# A helical minibinder against a DUF4911 protein

Our target is a DUF4911 domain-containing protein from a Deltaproteobacteria bacterium.

Its sequence is: MRETVTVHVRIPRREIAYFNFLLESYEGLASVSTLDPKEGVLELQVPPELMGELEAFLSGLREEIPLELLEVEPPQAP

We start from this 68-residue minibinder: SRDELIDELRKEARKSFKKLGYSPDAPMKAAREFYHKQLKDLDPDSKEYKEGREAFFKALREVEREAQ

Predicted starting complex, target first:
Amino acid sequence: MRETVTVHVRIPRREIAYFNFLLESYEGLASVSTLDPKEGVLELQVPPELMGELEAFLSGLREEIPLELLEVEPPQAP
Amino acid sequence: SRDELIDELRKEARKSFKKLGYSPDAPMKAAREFYHKQLKDLDPDSKEYKEGREAFFKALREVEREAQ
């Protein structure tokens, strides 16, 4: 499976470094890009088989920082 | 210092693994503790931040390898 699910989240700008650090501690879960540093919008790309684990990661993090799930885009079919 | 940072990281990682077994959550809990104690007040672009980050991930890999 070579496709990824695209997930957008919004977090406070001051928490971006924290988010990146935590996500990288879970090797292989998802890649992250900052789409809008001023608004704190991040783009995650996760293998579909790991969506449950990403949801658990985000759920736990929401207990520490404000985190809004903006969009989930499934992999495109051919 | 770097040595104190690495030692504290190993203690926190072992504590987390002991509580959780070797579940996927253990590295994240160790990362939370390490970040709040060692990195949160540093500039992410600074050398000190980058060195701390590298030390954390190196120690984490060591603990994970020992668990396998």

The site is a helical stretch of the target presenting Ala17, Tyr18, Phe21, Glu24 and Ser25, with Glu27 in the adjoining loop and Phe57 and Glu64 on another helix. The binder meets it mainly with its second and third helices. Every structure and outcome here is a prediction, with no measured affinity behind it. Mutations are always in the binder, and each design is compared with the parent sequence, meaning the best one so far.

## The outer positions and the face over Phe21

We begin with Asp3Asn/Ala13Leu, at two first-helix positions that make no steady contact with the target. Taken as a pair, these mutations appear to favor binding in the model, so both enter the parent sequence. The new residues make no steady contact either. Elsewhere, binder Met28 gains contact with target Tyr26, and binder Arg61 hydrogen-bonds to the backbone of target Glu24 and Ser25. The benefit is presumably indirect.

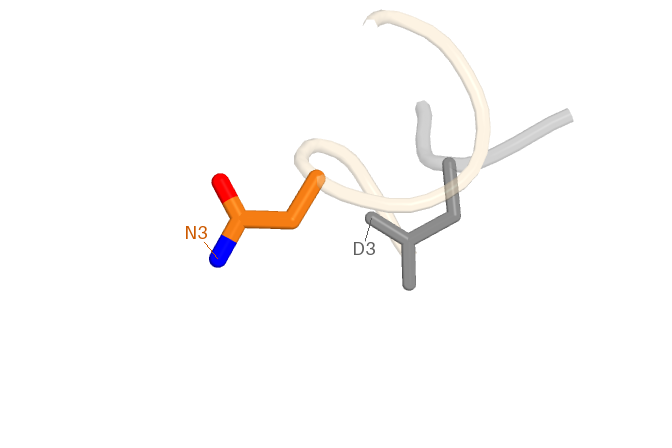
Asp3Asn, with the old binder laid onto the new pose and no target residue near enough to draw; close-ups show old side chains in gray, new ones in orange and target residues in blue. These views use one predicted model apiece and draw its polar contacts as dashes; some don't hold up in repeat predictions, and the text doesn't count them.

Now consider Pro27Asp/Tyr35Pro/Arg53Asn. Binder Pro27 grazes target Ser25, Tyr35 lies against target Tyr18 and Phe21, and Arg53 rests on target Phe21 while forming a salt bridge with its Glu24. The predicted outcome, relative to the parent sequence, is a large loss. No reliable pose emerges. Proline in mid-helix is a natural suspect, since it removes an aromatic ring and a backbone hydrogen-bond donor, but three things change at once.

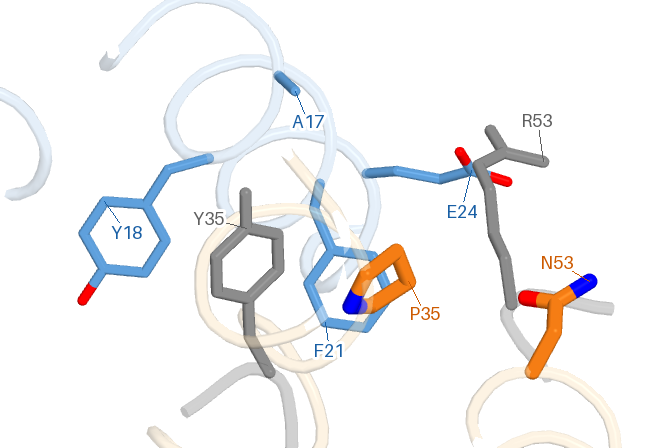
Tyr35Pro and Arg53Asn laid onto the earlier pose, with target Ala17, Tyr18, Phe21 and Glu24.

Leu20Asn/Ala30Val changes one residue in each of the first two helices, neither in steady contact with the target. Against the parent sequence, predicted binding is stronger, and we keep both. The new side chains also stay off the target. Binder Pro24 now meets target Tyr26, and binder Tyr35 hydrogen-bonds to the backbone of target Tyr18, while binder Arg61 loses its backbone bonds and its packing against target Glu27. Perhaps the second helix settles a little differently.

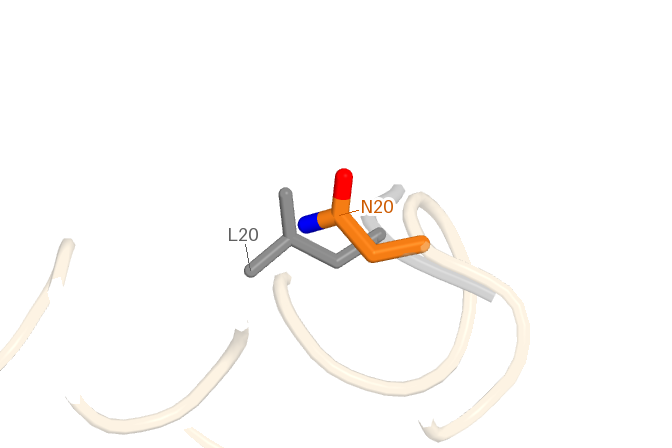
Leu20Asn, with the old binder laid onto the new pose and no target residue close enough to show.

Arg32Leu/Arg53Phe replaces two arginines. Binder Arg32 pairs with target Glu64, and Arg53 pairs with target Glu24 while touching its Phe21. The computed effect on binding is a large reduction. The model cannot place this binder with confidence. Both substitutes are hydrophobic, so the likely cost is leaving two target carboxylates without their partners.

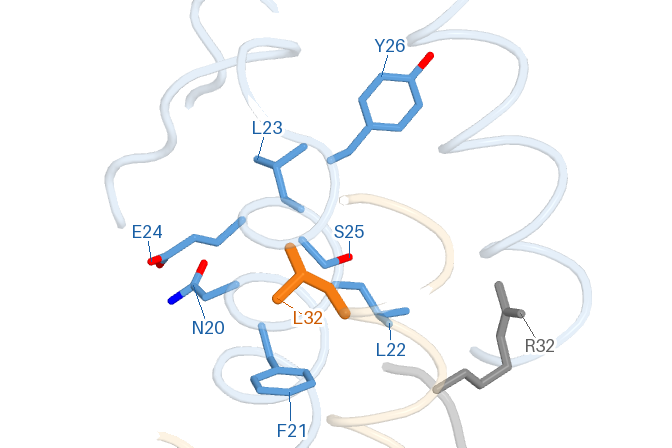
Arg32Leu laid onto the earlier pose, with target residues Asn20 through Tyr26.

With Lys15Glu/Ala59Leu we alter the first and third helices, at positions without a steady target partner. Computationally, this binder performs comparably to the parent sequence, which stays unchanged. Neither new residue engages the target, and binder Phe34 loses contact with target Phe21. A charge reversal and some added bulk seem tolerable here, at least together.

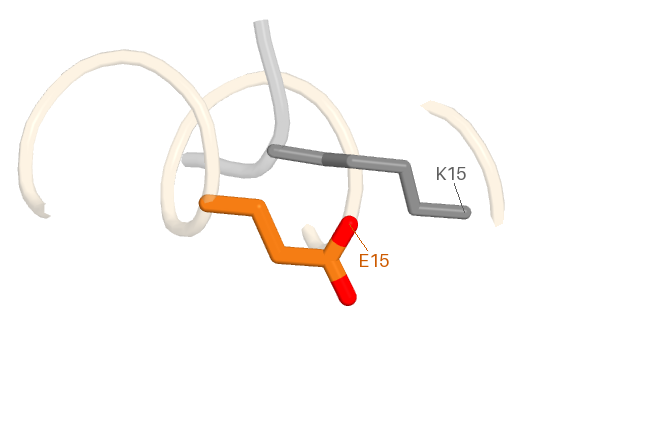
Lys15Glu, with no target residue within drawing range.

In Tyr35Val/Tyr49Leu, two tyrosines become aliphatic. Binder Tyr35 now spans target Ala17, Tyr18 and Phe21 and bonds to the Tyr18 backbone, whereas Tyr49 only brushes target Ala17. Together, the mutations appear to disfavor binding strongly in the prediction. There is no trustworthy pose to inspect. Valine has neither the reach nor the hydroxyl of tyrosine, so position 35 is the likelier cause, in keeping with the proline design.

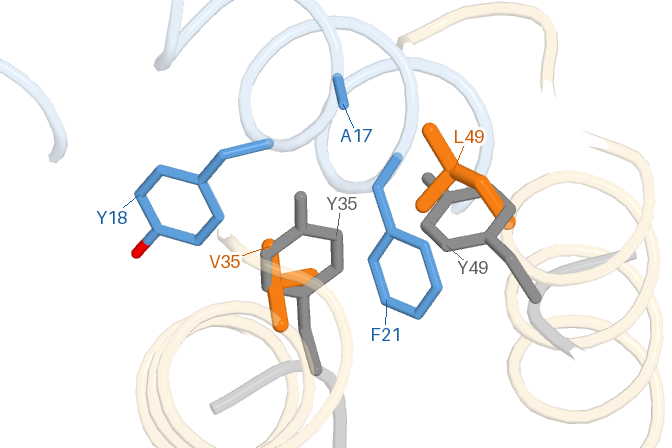
Tyr35Val and Tyr49Leu beside target Ala17, Tyr18 and Phe21.

## The rim around Ser25 and the target's loop

Leu60His/Glu64Tyr sits on the third helix. Binder Leu60 rests against target Ser25, and binder Glu64 lies near the like charge of target Glu27. With the parent sequence as our reference, the modelled outcome is a loss. His60 hardly reaches the serine, and Tyr64 finds no steady partner. Any relief from repulsion may be outweighed by looser packing, or the glutamate may be helping the binder's own helix.

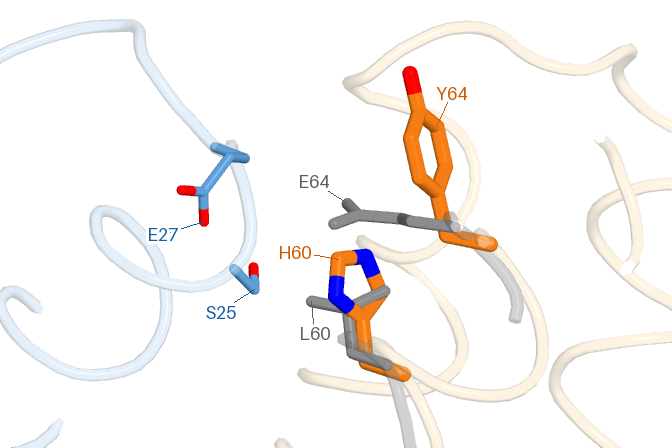
Leu60His and Glu64Tyr, with target Ser25 and Glu27.

Met28Phe/Glu64Phe changes that same binder glutamate, along with Met28, which contacts target Tyr26 and Phe57. Compared with the parent sequence, binding is predicted to be weaker. Phe28 keeps both contacts and adds target Leu22, while Phe64 has no steady partner. Binder Arg32 gains packing against target Tyr18 and Leu22, but binder His36 loses its hydrogen bond to that tyrosine. A rigid ring may shift the helix, though replacing binder Glu64, common to both these designs, could also be responsible.

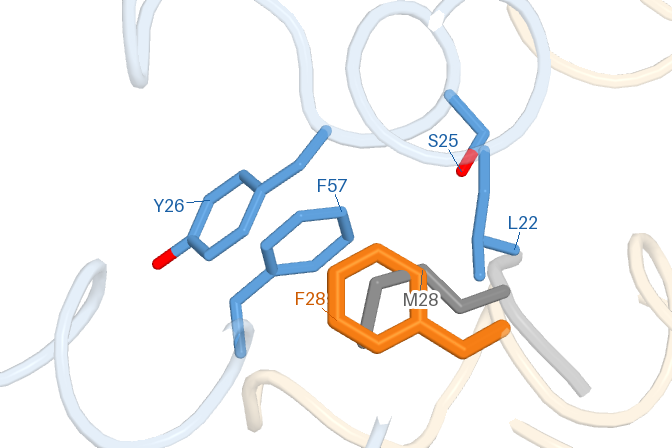
Met28Phe among target Leu22, Ser25, Tyr26 and Phe57.

## The two helices flanking Tyr18 and Phe21

Arg32Gln/Phe34Gly/Arg53His involves both binder arginines that pair with target Glu64 and Glu24, plus Phe34, which touches target Phe21, as Arg53 also does. The expected effect on binding is a steep reduction. No dependable pose is found. Glutamine cannot form a salt bridge, and glycine both removes a ring and tends to destabilize helices. We cannot separate either effect from that of the histidine.

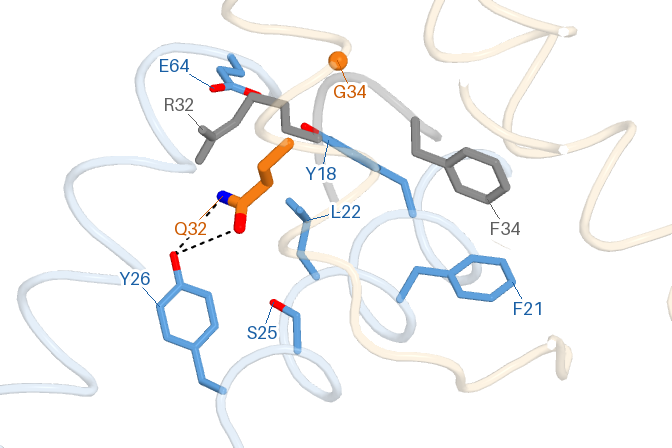
Arg32Gln and Phe34Gly, with target Tyr18, Phe21, Leu22, Ser25, Tyr26 and Glu64.

Next comes Ala31Arg/Pro44Glu/Leu60Tyr. Binder Ala31 lightly touches target Phe21, Leu22 and Ser25, Pro44 in the loop meets target Ala17, and Leu60 meets target Ser25. In the calculation, this binder compares very unfavorably with the parent sequence. Its placement is uncertain. Light contact need not mean spare room, and an arginine at 31 could force a long, charged side chain into a tight, largely nonpolar spot. The other two mutations may contribute as well.

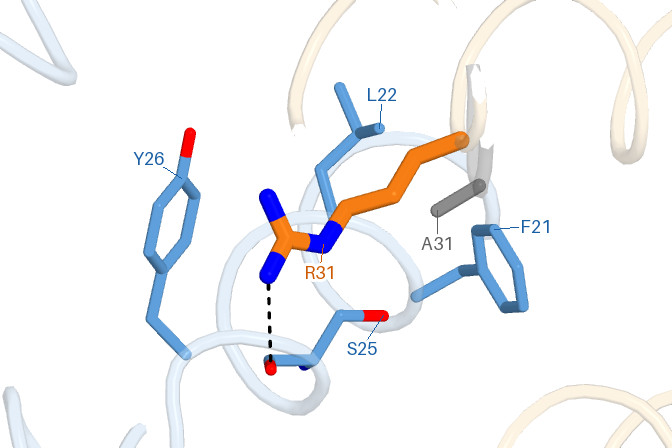
Ala31Arg facing target Phe21, Leu22, Ser25 and Tyr26.

Phe56Lys/Phe57Trp changes neighboring rings on the binder's third helix. Both lie against target Phe21, and the second also covers target Glu24 and Ser25. As a pair, the mutations are predicted to disfavor binding heavily. The model settles on no convincing complex. Lysine brings charge to a hydrophobic cluster, and tryptophan may fit poorly in a space shaped around phenylalanine.

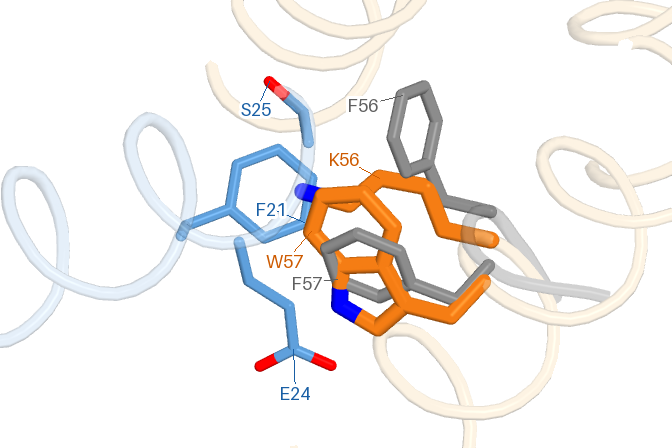
Phe56Lys and Phe57Trp laid onto the earlier pose, with target Phe21, Glu24 and Ser25.

In His36Met/Tyr49Gly, binder His36 starts out packed against and hydrogen-bonded to target Tyr18, while Tyr49 just skims target Ala17. The computed outcome against the parent sequence is a major loss. We get no reliable pose. Methionine lacks histidine's polar ring, and glycine may weaken the third helix. Both designs that replace Tyr49 fare badly, so it could matter more than its faint contact suggests.

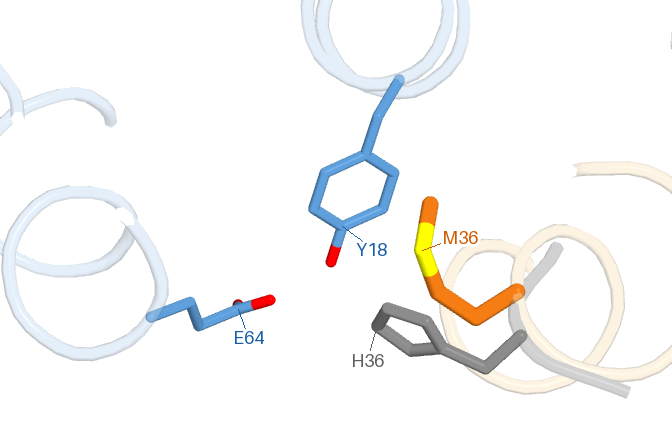
His36Met laid onto the earlier pose, with target Tyr18 and Glu64.

Phe56Tyr/Phe57Leu returns to the binder's two rings over target Phe21, the second of which also reaches target Glu24 and Ser25. Set against the parent sequence, modelled binding is far weaker. Tyr56 still meets target Phe21, but Leu57 keeps only target Glu24. Binder Met28 gains target Leu22, yet binder Tyr35 and His36 lose their hydrogen bonds to target Tyr18, and Tyr35 leaves target Ala17. Even conservative changes here seem able to unsettle the neighboring helix.

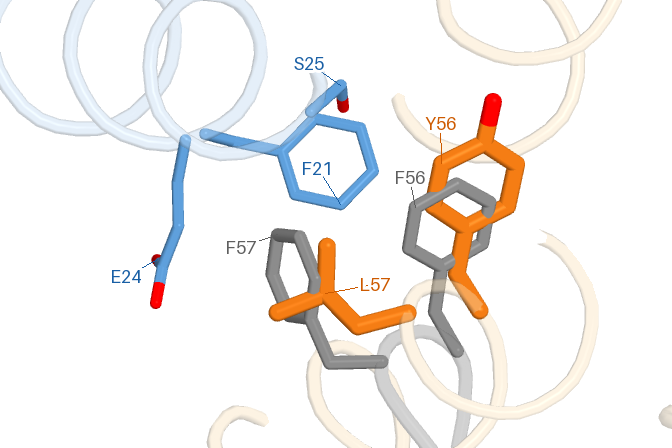
Phe56Tyr and Phe57Leu beside target Phe21, Glu24 and Ser25.

Ala31Lys/Arg53Trp takes the binder alanine that grazes target Phe21, Leu22 and Ser25, and the arginine that touches target Phe21 and pairs with its Glu24. The predicted effect on binding is a severe reduction. No pose is credible. Lysine probably crowds position 31 as arginine would, and tryptophan puts a bulky, mostly nonpolar group beside the target's carboxylate.

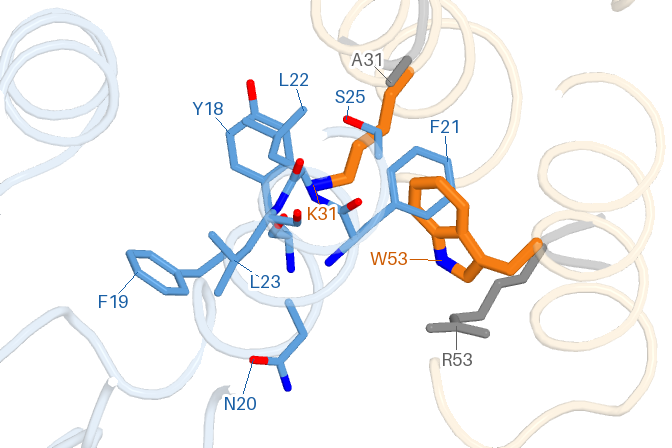
Ala31Lys and Arg53Trp laid onto the earlier pose, with target Tyr18 through Leu23 and Ser25.

Pro24Met/Ala31Met changes that lightly touching alanine again, together with binder Pro24, which rests on target Tyr26. Computationally, this binder does far worse than the parent sequence. Met24 contacts target Tyr26 and Glu53 and makes a backbone hydrogen bond to the tyrosine, while Met31 presses against target Phe21, Leu22 and Ser25. Binder Arg61 regains its backbone bonds, and binder Met28 trades target Phe57 for Leu22. However, binder Phe34 leaves target Phe21, and binder His36 loses its bond to target Tyr18. Since all three larger residues at 31 accompany large losses, bulk there may wedge the surfaces apart.

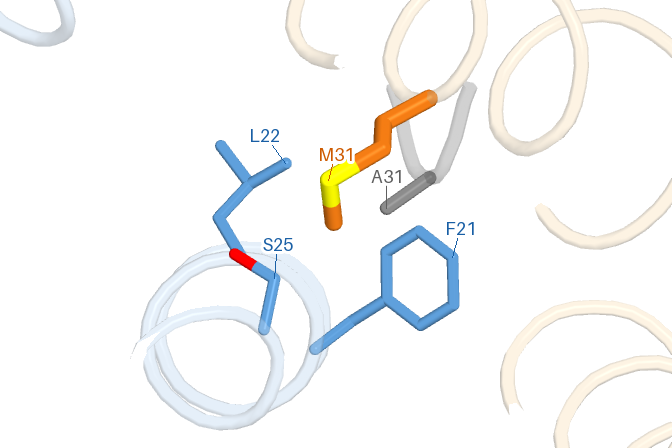
Ala31Met against target Phe21, Leu22 and Ser25.

## The positions facing Glu24

Arg10Met/Arg53His/Ala59Leu combines two positions that lack steady target contact with binder Arg53, the partner of target Phe21 and Glu24. Taken together, these mutations appear to favor binding in the model, and all three join the parent sequence. His53 keeps the contact with target Phe21 and replaces the salt bridge with a hydrogen bond to target Glu24. Met10 and Leu59 stay off the target. Binder Arg32 gains a hydrogen bond to target Tyr18, and binder Arg61 recovers its bond to the target's Glu24 backbone and its packing on target Glu27.

Histidine offers a flat ring and a polar nitrogen, which may suit this mixed surface. Its earlier loss therefore probably owes more to Arg32Gln or Phe34Gly. Still, no single mutation can claim this gain.

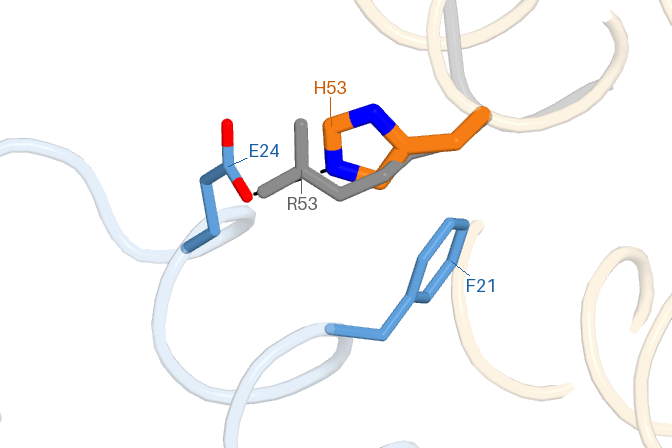
Arg53His with target Phe21 and Glu24.

Phe34Tyr/His36Asn/Phe57Asn alters three rings. Binder Phe34 contacts target Phe21, His36 contacts target Tyr18, and binder Phe57 covers target Phe21, Glu24 and Ser25. The predicted outcome, measured against the parent sequence, is a large loss. Tyr34 holds its contact, but Asn36 has no steady partner and Asn57 retains only target Ser25. Binder Arg32 and Tyr35 lose their hydrogen bonds to target Tyr18, and Arg61 loses its bond to target Glu24. The asparagines are probably too small and polar to stand in for the rings.

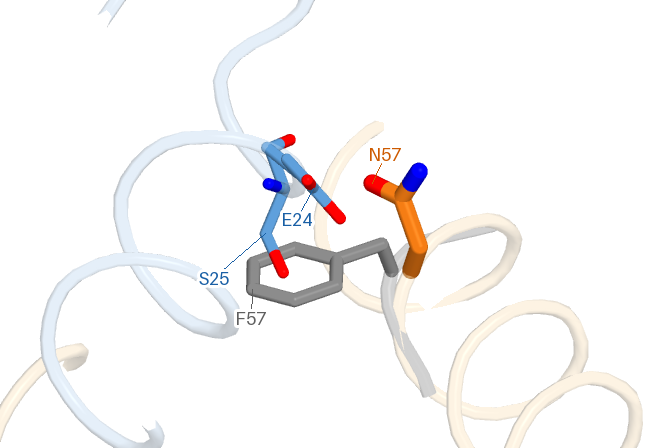
Phe57Asn, with the old binder laid onto the new pose, near target Glu24 and Ser25.

## The interface as a whole

The best design carries Asp3Asn/Arg10Met/Ala13Leu/Leu20Asn/Ala30Val/Arg53His/Ala59Leu. It is predicted to bind far better than the start, with a confidently modelled interface.

Its sequence is: SRNELIDELMKELRKSFKKNGYSPDAPMKVAREFYHKQLKDLDPDSKEYKEGHEAFFKLLREVEREAQ

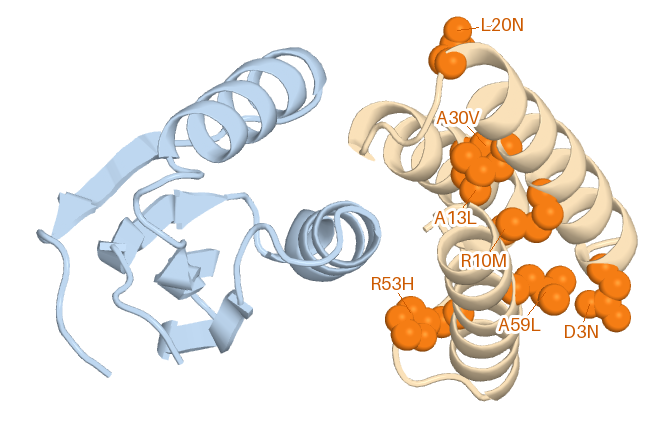
The final complex, with the target in pale blue, the binder in pale orange and side chains that differ from the start as orange spheres.

So what does this target want? The predictions favor a largely aromatic enclosure around its Phe21, built from binder Phe34, Tyr35, Leu39, His53, Phe56 and Phe57, with a small alanine at 31. They favor binder Tyr35 and His36 against target Tyr18, the tyrosine also bonding to its backbone. At the rim, binder Pro24 and Met28 cover target Tyr26, Pro44 meets target Ala17, and Leu60 meets target Ser25.

For the acidic edges, the predictions favor binder Arg32 opposite target Glu64, Arg61 beside target Glu27, and histidine or arginine at 53, able both to pack and to bond with target Glu24.

They argue against enlarging position 31, replacing binder Arg32, Tyr35, His36 or Phe57, putting glycine or proline within the contacting helices, and swapping binder Glu64 for an aromatic. These mutations always come in groups, so each warning is an inference. Since only one retained mutation touches the target steadily, the predictions favor preserving the central fit and refining the binder around it.